# Side-chain changes in a nanobody against a tetratricopeptide repeat protein

The site, on a tetratricopeptide repeat-containing protein from Actinomycetes, posed a problem of mixed chemistry. Its helices presented leucines, valines and aromatic rings beside polar groups such as glutamine and asparagine, so a binder had to cover nonpolar surface without stranding hydrogen-bonding partners. All structures and binding effects below came from calculation rather than experiment.

Target sequence: MLTPEFKSGTSSDEGRTLLPSLAAQLTGDPDTARDGFERVFKARKGTHSGDVADVLLGNLLIQSGDPAAALEPLSYTRGRCDGTFAGYAAHLEWHVLIGQDEKERASKVLQ

Starting nanobody (VHH): QVQLVESGGGLVQAGGSLRLSCAASGYTSSINAMGWFRQAPGKEREGVAAMNRDVGIALYADSVKGRFTISRDKGKNTVYLQMDSLKPEDTATYYCAANRYISLRGFSDHWGQGTQVTVSS

Predicted complex (target, then binder):
């Protein structure tokens, strides 16, 4: 049973701006991937593209051993009224907070 | 210690469809992202489609957007590339790639052997 695809490339710009960074991650260059995700997040803050970049950045930071650095950008995207990416950001933020034994904060993030 | 096995390539006429599969085996629990790259003769390898396992985000190259769809099996490390409305320009060897994340030791990338897709006009 397949998980439904999240998106096929949610806007015309997202593949162009973000696929190179995800590809860098896939080719063993996480520093380039992080820099690319950070650049798009900062340049496109408050937009759909920025939210996609933020979720990918947050996931990479968590996986690469810097989960504390993910909290601020993920909290920002969780707070937006965009729905889909706010949920992903909240889940990632929850994961970090649980790892820090911040159970009450973690519970509030998922509300 | 991850092995990736691609399948589903072949010869197809323009306008046709193919579905590529990439099955990961071995120590797959730390796979974080998977994707498809392609390389045509005389050209550099390019990313085609990739997805993050944890957050379900899929990204596509502009040249295939709207025609190709990356997807995955729930609970398995198998990804698919559904390729519709194929064009001669899509002719290439298609490679599956995955990265494993090993915490503070960094990332490791893994590659399949490639599967040929040939689109005739």
């Amino acid at each position: 049973m397949l998980t439904p695809e999240f998106k096929s490339g949610t806007s015309s710009d997202e593949g162009r701006t973000l696929l190179p960074s995800l590809a860098a991650q896939l080719t063993g260059d996480p520093d380039t991937a992080r820099d690319g995700f950070e650049r798009v997040f900062k340049a496109r803050k408050g937009t759909h593209s920025g939210d996609v970049a933020d979720v990918l950045l947050g996931n990479l930071l968590i996986q690469s051993g810097d989960p504390a650095a993910a909290l601020e950008p993920l909290s920002y995207t969780r707070g937006r009224c965009d729905g889909t990416f706010a949920g992903y950001a909240a889940h990632l933020e929850w994961h970090v907070l649980i790892g820090q034994d911040e159970k009450e904060r973690a519970s509030k993030v998922l509300q | 210690q991850v092995q990736l096995v691609e399948s589903g390539g072949g010869l197809v006429q323009a306008g046709g469809s193919l579905r590529l599969s990439c099955a990961a085996s071995g120590y797959t629990s730390s796979i974080n992202a998977m994707g498809w790259f392609r390389q045509a003769p005389g050209k550099e390898r390019e990313g085609v489609a990739a997805m993050n396992r944890d957050v379900g985000i899929a990204l596509y190259a502009d040249s295939v957007k709207g025609r190709f769809t990356i997807s995955r099996d729930k609970g398995k490390n198998t990804v698919y590339l559904q390729m519709d409305s194929l064009k001669p320009e899509d002719t290439a060897t298609y490679y599956c790639a995955a990265n494993r994340y090993i915490s503070l030791r960094g990332f490791s990338d893994h590659w399949g052997q490639g599967t040929q897709v040939t689109v005739s006009s």

Residues are numbered sequentially along each chain, not by an antibody scheme. Every mutation was in the nanobody and was made on the current lead, initially the starting design.

## 1. Positions 56 and 58

Gly56→Asp + Ala58→Ile was predicted to bind much worse. Both original CDR2 residues had only grazed the target. Asp56 formed a hydrogen bond to target Tyr88 and Ile58 reached target Glu5, while the binder's Tyr101 lost contact with target Ser64. These changes did not readily explain so large a loss.

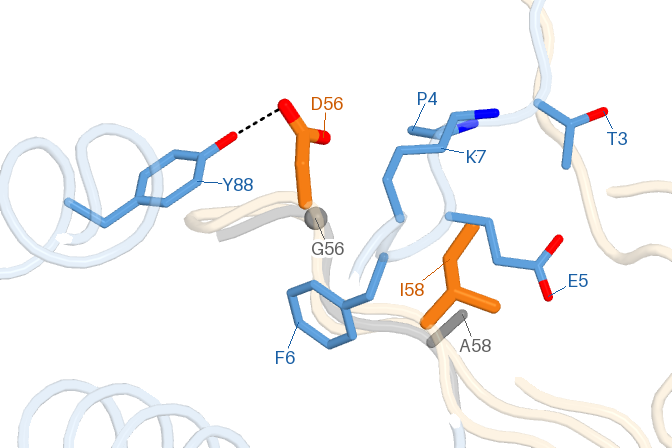
Gly56→Asp and Ala58→Ile near target Glu5, Phe6 and Tyr88, with old side chains gray, new ones orange and target residues blue. Each close-up shows one of several predicted models, with close polar atoms joined by dashes; the description keeps to bonds found in a majority of the models.

## 2. Positions 54 and 56

Asp54→His + Gly56→Trp weakened predicted binding. Trp56 lay against target Phe6 and Tyr88, but His54 did not keep the aspartate's hydrogen bonds to target Asn59 and Gln63. The binder's Asn52 also lost its bond to Asn59, and its Val55 left target Leu92. The added aromatic contact apparently could not repay these losses.

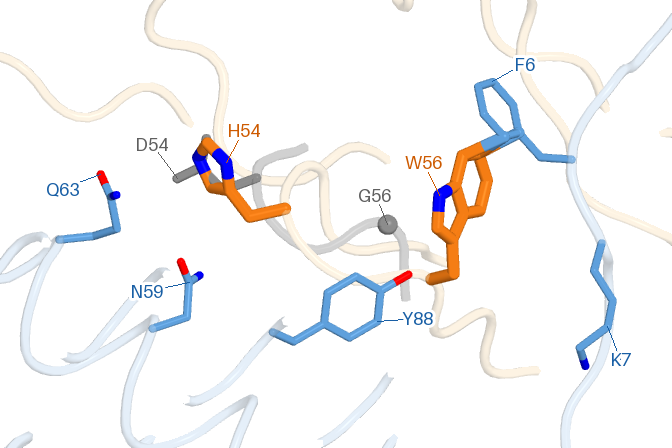
Asp54→His and Gly56→Trp with target Phe6, Asn59, Gln63 and Tyr88.

## 3. Positions 103 and 109

With Ser103→Gly + Asp109→Ser, both in CDR3, computed binding went up. Asp109 had rested against target Thr27 and Gly28; the smaller, neutral serine stayed on Thr27 and hydrogen-bonded to the backbone of target Leu26. Position 103 had no lasting target contact in either form. The new bond or a more flexible loop may have helped, but the mutations were not separated. This variant became the current lead.

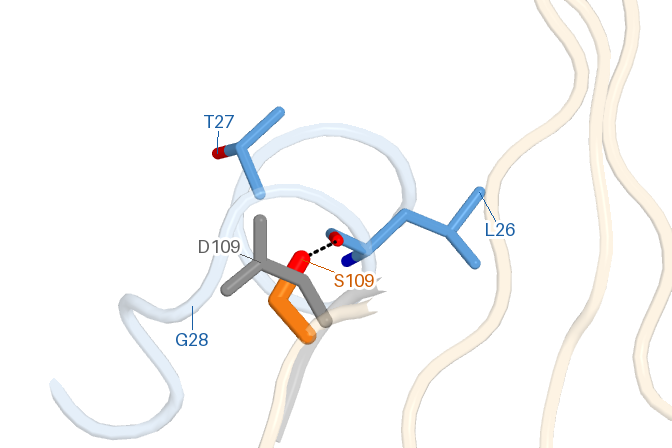
Asp109→Ser beside target Leu26, Thr27 and Gly28.

## 4. Positions 59 and 109

The modelled interaction got much weaker with Leu59→Glu + Ser109→Asp, and the nanobody could no longer be placed reliably. Its Leu59, in CDR2, had covered target Glu14, Gly15, Leu18, Leu19 and Leu22. A carboxylate among leucines and near another acid was the likelier problem, since Asp109 had been accommodated in the starting design.

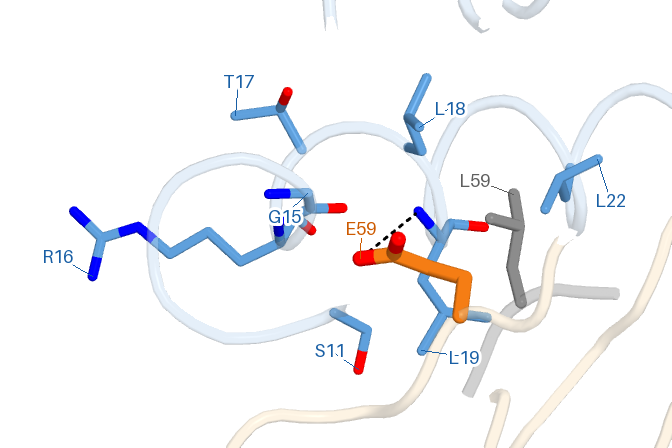
Leu59→Glu with target Gly15, Leu18, Leu19 and Leu22.

## 5. Positions 98 and 101

Ala98→Tyr + Tyr101→Arg, in CDR3, left predicted binding about the same. Tyr98, like the alanine, only brushed target Leu26. Arg101 kept the tyrosine's contact with target Gln63 but not those with Leu60 and Ser64. The binder's Asn32 lost its hydrogen bond to target Asn59, while its Asn99 and Leu59 gained contact with target Leu26 and Thr10, respectively. The changes may have offset each other, and the pair was not kept.

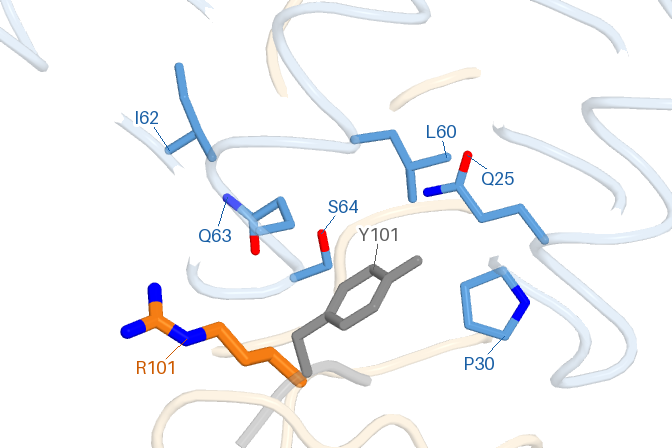
Tyr101→Arg near target Leu60, Gln63 and Ser64.

## 6. Positions 57 and 109

Ile57→Met + Ser109→Gly was predicted to weaken binding greatly, and no dependable complex emerged. Ile57, in CDR2, had sat among target Val52, Val55, Leu56 and Phe85. Methionine is also nonpolar, but its long, flexible chain may have fitted poorly there. Glycine simultaneously removed the hydroxyl available for bonding to the target Leu26 backbone.

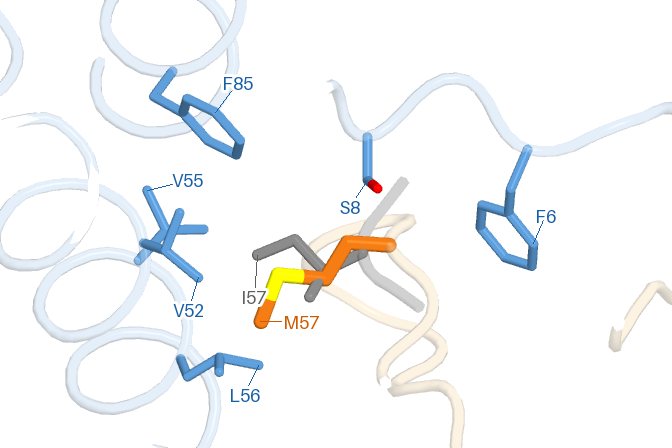
Ile57→Met, laid onto the earlier design's pose, with target Val52, Val55, Leu56 and Phe85.

## 7. Positions 57 and 97

Predicted binding was weaker for Ile57→Pro + Ala97→Val. Val97, in CDR3, made firmer contact with target Leu26 than alanine had. Pro57 still touched target Val52 and Phe85 but no longer reached Val55 or Leu56, and the binder's Asn32 and Asp54 lost their hydrogen bonds to target Asn59. Poorer filling of the hydrophobic patch and the lost bonds plausibly outweighed the gain.

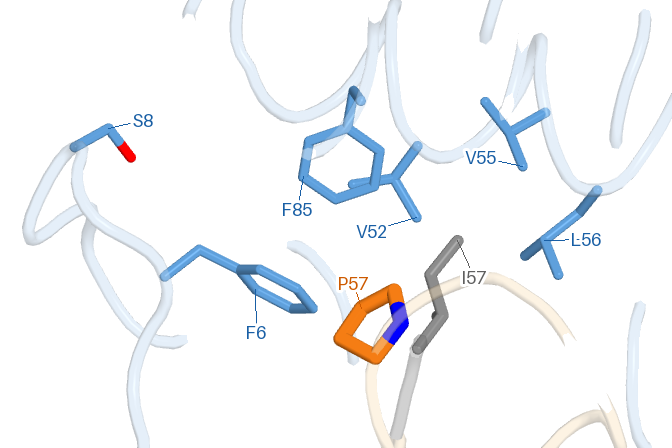
Ile57→Pro with target Val52, Val55, Leu56 and Phe85.

## 8. Positions 52 and 99

Asn52→Asp + Asn99→Asp sent computed binding sharply down and left the binding orientation uncertain. Asn52, in CDR2, had touched target Leu56 and hydrogen-bonded to target Asn59; Asn99 had bonded to target Gln25. Aspartate preserves asparagine's shape but replaces a hydrogen-bond donor with a charge, which may have been costly to bury at either position.

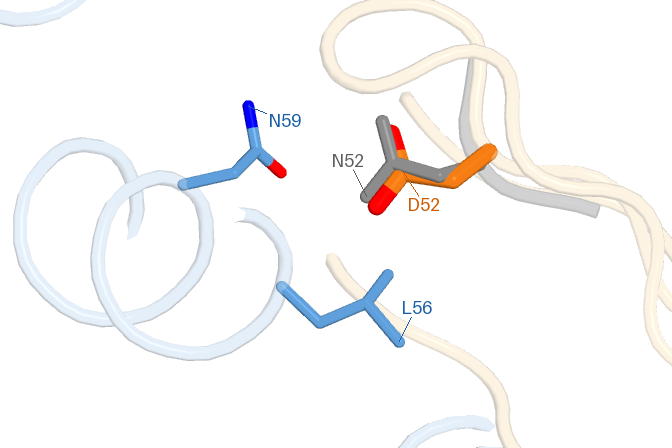
Asn52→Asp, laid onto the earlier design's pose, beside target Leu56 and Asn59.

## 9. Positions 55 and 109

Val55→Phe + Ser109→Asp was predicted to bind better. The CDR2 phenylalanine kept the valine's contacts with target Val55, Tyr88 and Leu92 and added His91. Asp109 remained on target Thr27 without serine's backbone hydrogen bond. The pose shifted: the binder's Ile57 traded target Val52 and Val55 for Tyr88, and its Asn32 lost the bond to target Asn59.

A broad ring suited this aromatic and aliphatic patch, making Phe55 the plausible source of the gain, although it was not tested alone. The variant became the current lead, retaining Gly103.

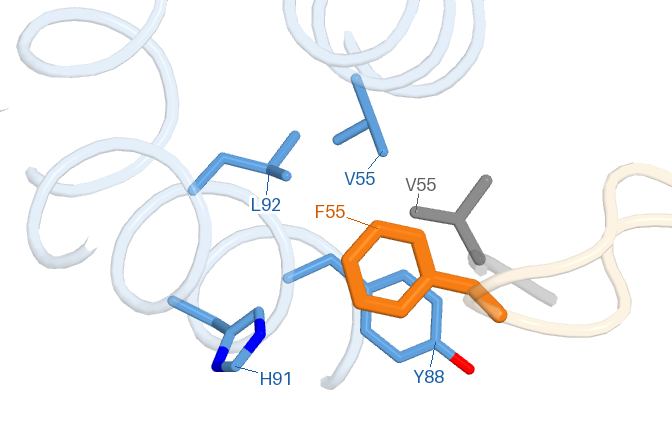
Binder Val55→Phe with target Val55, Tyr88, His91 and Leu92.

## 10. Positions 32 and 99

Computed binding was essentially unchanged by Asn32→Ser + Asn99→Ser. Ser32, in CDR1, preserved the hydrogen bond to target Gln25 but lost contact with Gln63. Ser99 stayed against target Gln25 and Leu26 without bonding to the Gln25 backbone. Small neutral polar groups seemed sufficient here, but the current lead kept its asparagines.

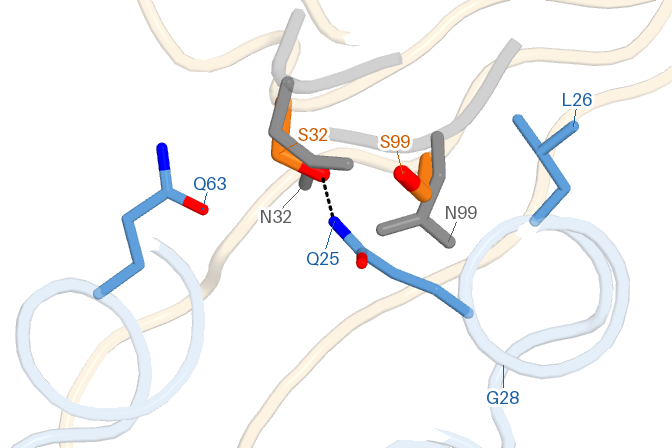
Asn32→Ser and Asn99→Ser near target Gln25, Leu26 and Gln63.

## 11. Positions 50 and 57

For Ala50→Ser + Ile57→Val, predicted binding was far weaker, with no well-defined complex. Ala50, in CDR2, had faced target Leu22, while Ile57 had lain against target Leu56, Phe85 and Tyr88. Serine brought a hydroxyl to a nonpolar contact and valine shortened the side chain by a carbon. Either could have spoiled a close fit.

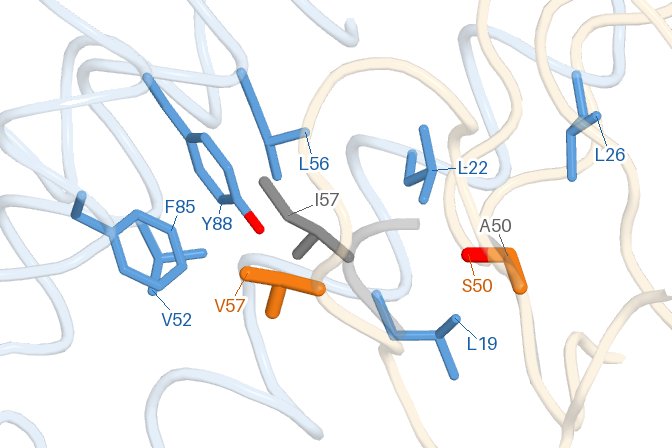
Ala50→Ser and Ile57→Val, laid onto the earlier design's pose, with target Leu22, Leu56, Phe85 and Tyr88.

## 12. Positions 52 and 55

The modelled interaction got weaker with Asn52→Gln + Phe55→Leu. The longer Gln52 kept the hydrogen bond to target Asn59 and added bonds to target Gln25 and the Leu56 backbone. Leu55 touched target Val55, Asn59 and Tyr88 but gave up His91 and Leu92, and the binder's Asp54 lost its bond to Asn59. The extra hydrogen bonds apparently did not compensate, consistent with a useful role for the ring.

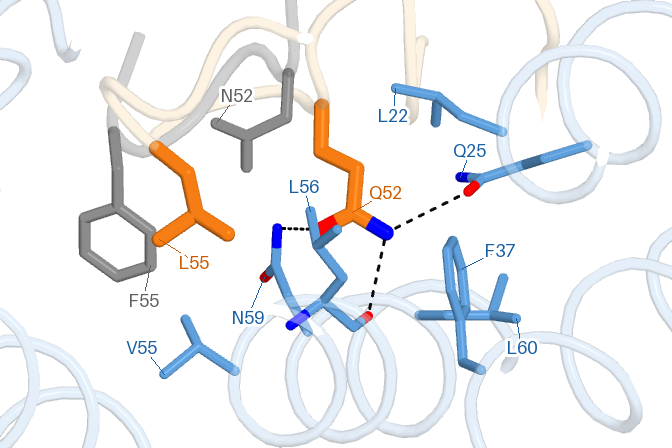
Asn52→Gln and Phe55→Leu with target Gln25, Val55, Leu56 and Asn59.

## 13. Positions 54 and 57

Asp54→Glu + Ile57→Leu was predicted to bind far worse, and its placement on the target was unreliable. Glutamate lengthened the side chain that had bonded to target Asn59. Leucine moved the branch point of the one lying against target Leu56, Phe85 and Tyr88. With charge and hydrophobicity preserved, the result suggested that geometry mattered at one or both positions.

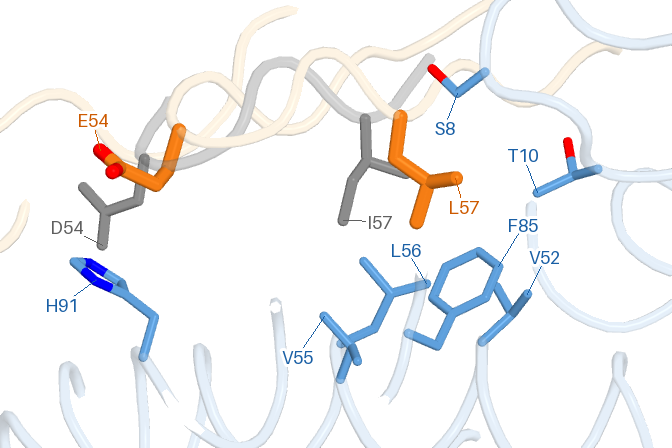
Asp54→Glu and Ile57→Leu with target Val55, Leu56, Phe85 and His91.

## 14. Positions 50 and 99

Computed binding fell steeply with Ala50→Val + Asn99→Met, and no convincing arrangement was found. Valine added bulk where alanine had met target Leu22. Methionine lacked the amide that had bonded to the target Gln25 backbone, but Ser99 had also lost that bond without a net penalty. Crowding at either position was therefore a likelier explanation.

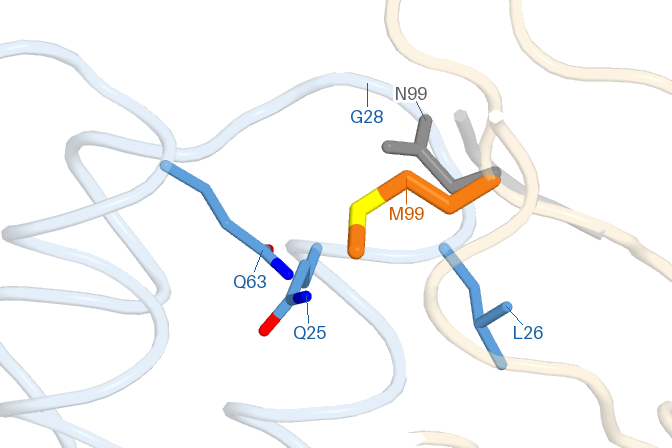
Asn99→Met, laid onto the earlier design's pose, near target Gln25 and Leu26.

## 15. Positions 57 and 101

Ile57→Phe + Tyr101→Phe greatly weakened predicted binding and left the complex poorly defined. Phe101 lacked the hydroxyl of a tyrosine that had hydrogen-bonded to the target Gln63 backbone. Since position 101 had accepted arginine in an earlier lead, suspicion fell more on Phe57, whose rigid ring may not have fitted beside target Leu56, Phe85 and Tyr88.

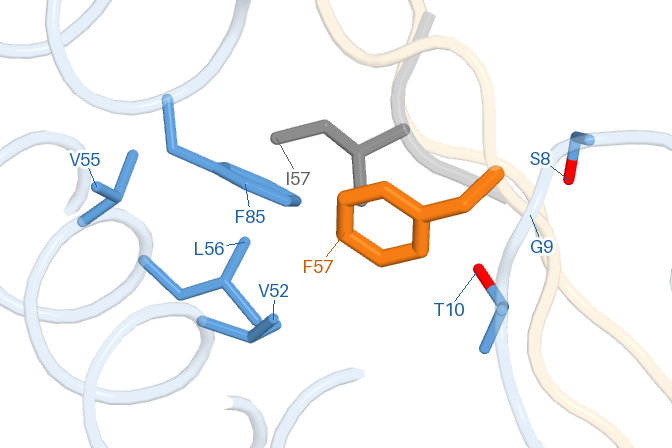
Ile57→Phe with target Val52, Val55, Leu56 and Phe85.

## 16. Positions 52 and 57

With Asn52→Glu + Ile57→Met, the modelled interaction became much weaker and no trustworthy orientation remained. Glutamate replaced the neutral amide beside target Leu56 and Asn59 with a charge, while methionine removed isoleucine's branched shape from the hydrophobic patch. Both echoed earlier unfavorable pairs, but their contributions could not be separated.

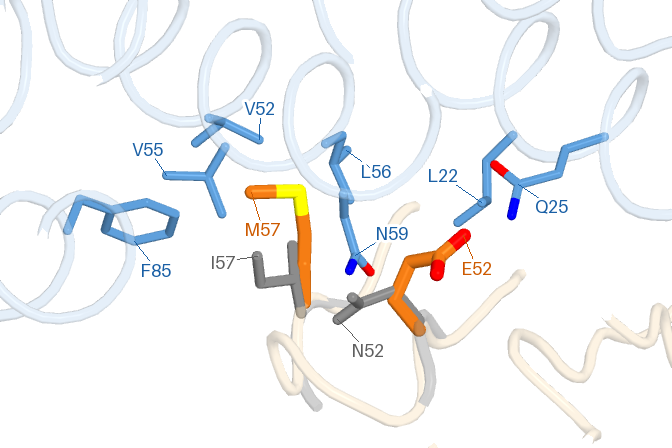
Asn52→Glu and Ile57→Met, laid onto the earlier design's pose, with target Val55, Leu56, Asn59 and Phe85.

## The final design and what the target favored

The best design came from step 9. It differed from the start by Val55→Phe + Ser103→Gly, position 109 having returned to aspartate. It was predicted to bind much better than the starting nanobody, with a confidently modelled interface.

Final sequence: QVQLVESGGGLVQAGGSLRLSCAASGYTSSINAMGWFRQAPGKEREGVAAMNRDFGIALYADSVKGRFTISRDKGKNTVYLQMDSLKPEDTATYYCAANRYIGLRGFSDHWGQGTQVTVSS

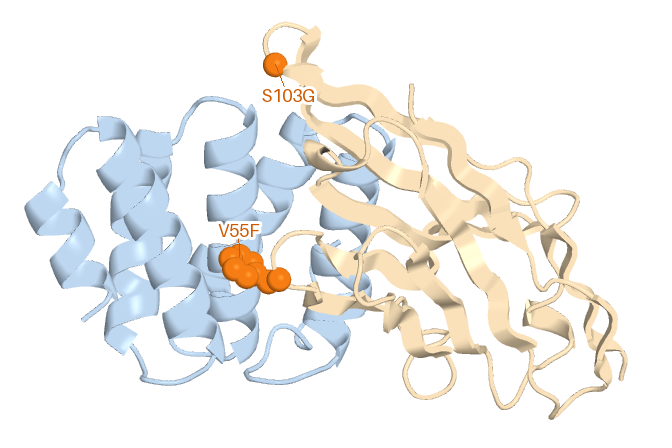
The final complex, with the target pale blue, the binder pale orange and side chains that differ from the start as orange spheres.

The predictions favored a closely fitted nonpolar CDR2: an aromatic ring at 55 against target Val55, Tyr88, His91 and Leu92, isoleucine at 57 against target Leu56, Phe85 and Tyr88, leucine at 59 on the target's Leu18, Leu19 and Leu22, and a small alanine at 50. Short polar side chains, Asn52 and Asp54, supplied hydrogen bonds to target Asn59. Around this core, the binder's Phe37 covered target Leu26 and Thr27, its Phe107 met target Pro30 and Leu60, and its Asp62 and Lys65 formed salt bridges with target Arg16 and Glu14, respectively; none of these four was varied.

Binder positions 32 and 99 accepted small neutral polar residues, and 98 and 101 allowed some latitude. Because mutations came in pairs, the cautions for single positions remain inferences. The predictions favored keeping Gly56 and avoiding acids at 52, 59 and 99, bulk or polarity at 50, and any of the tested replacements for Asp54 or Ile57, even conservative ones.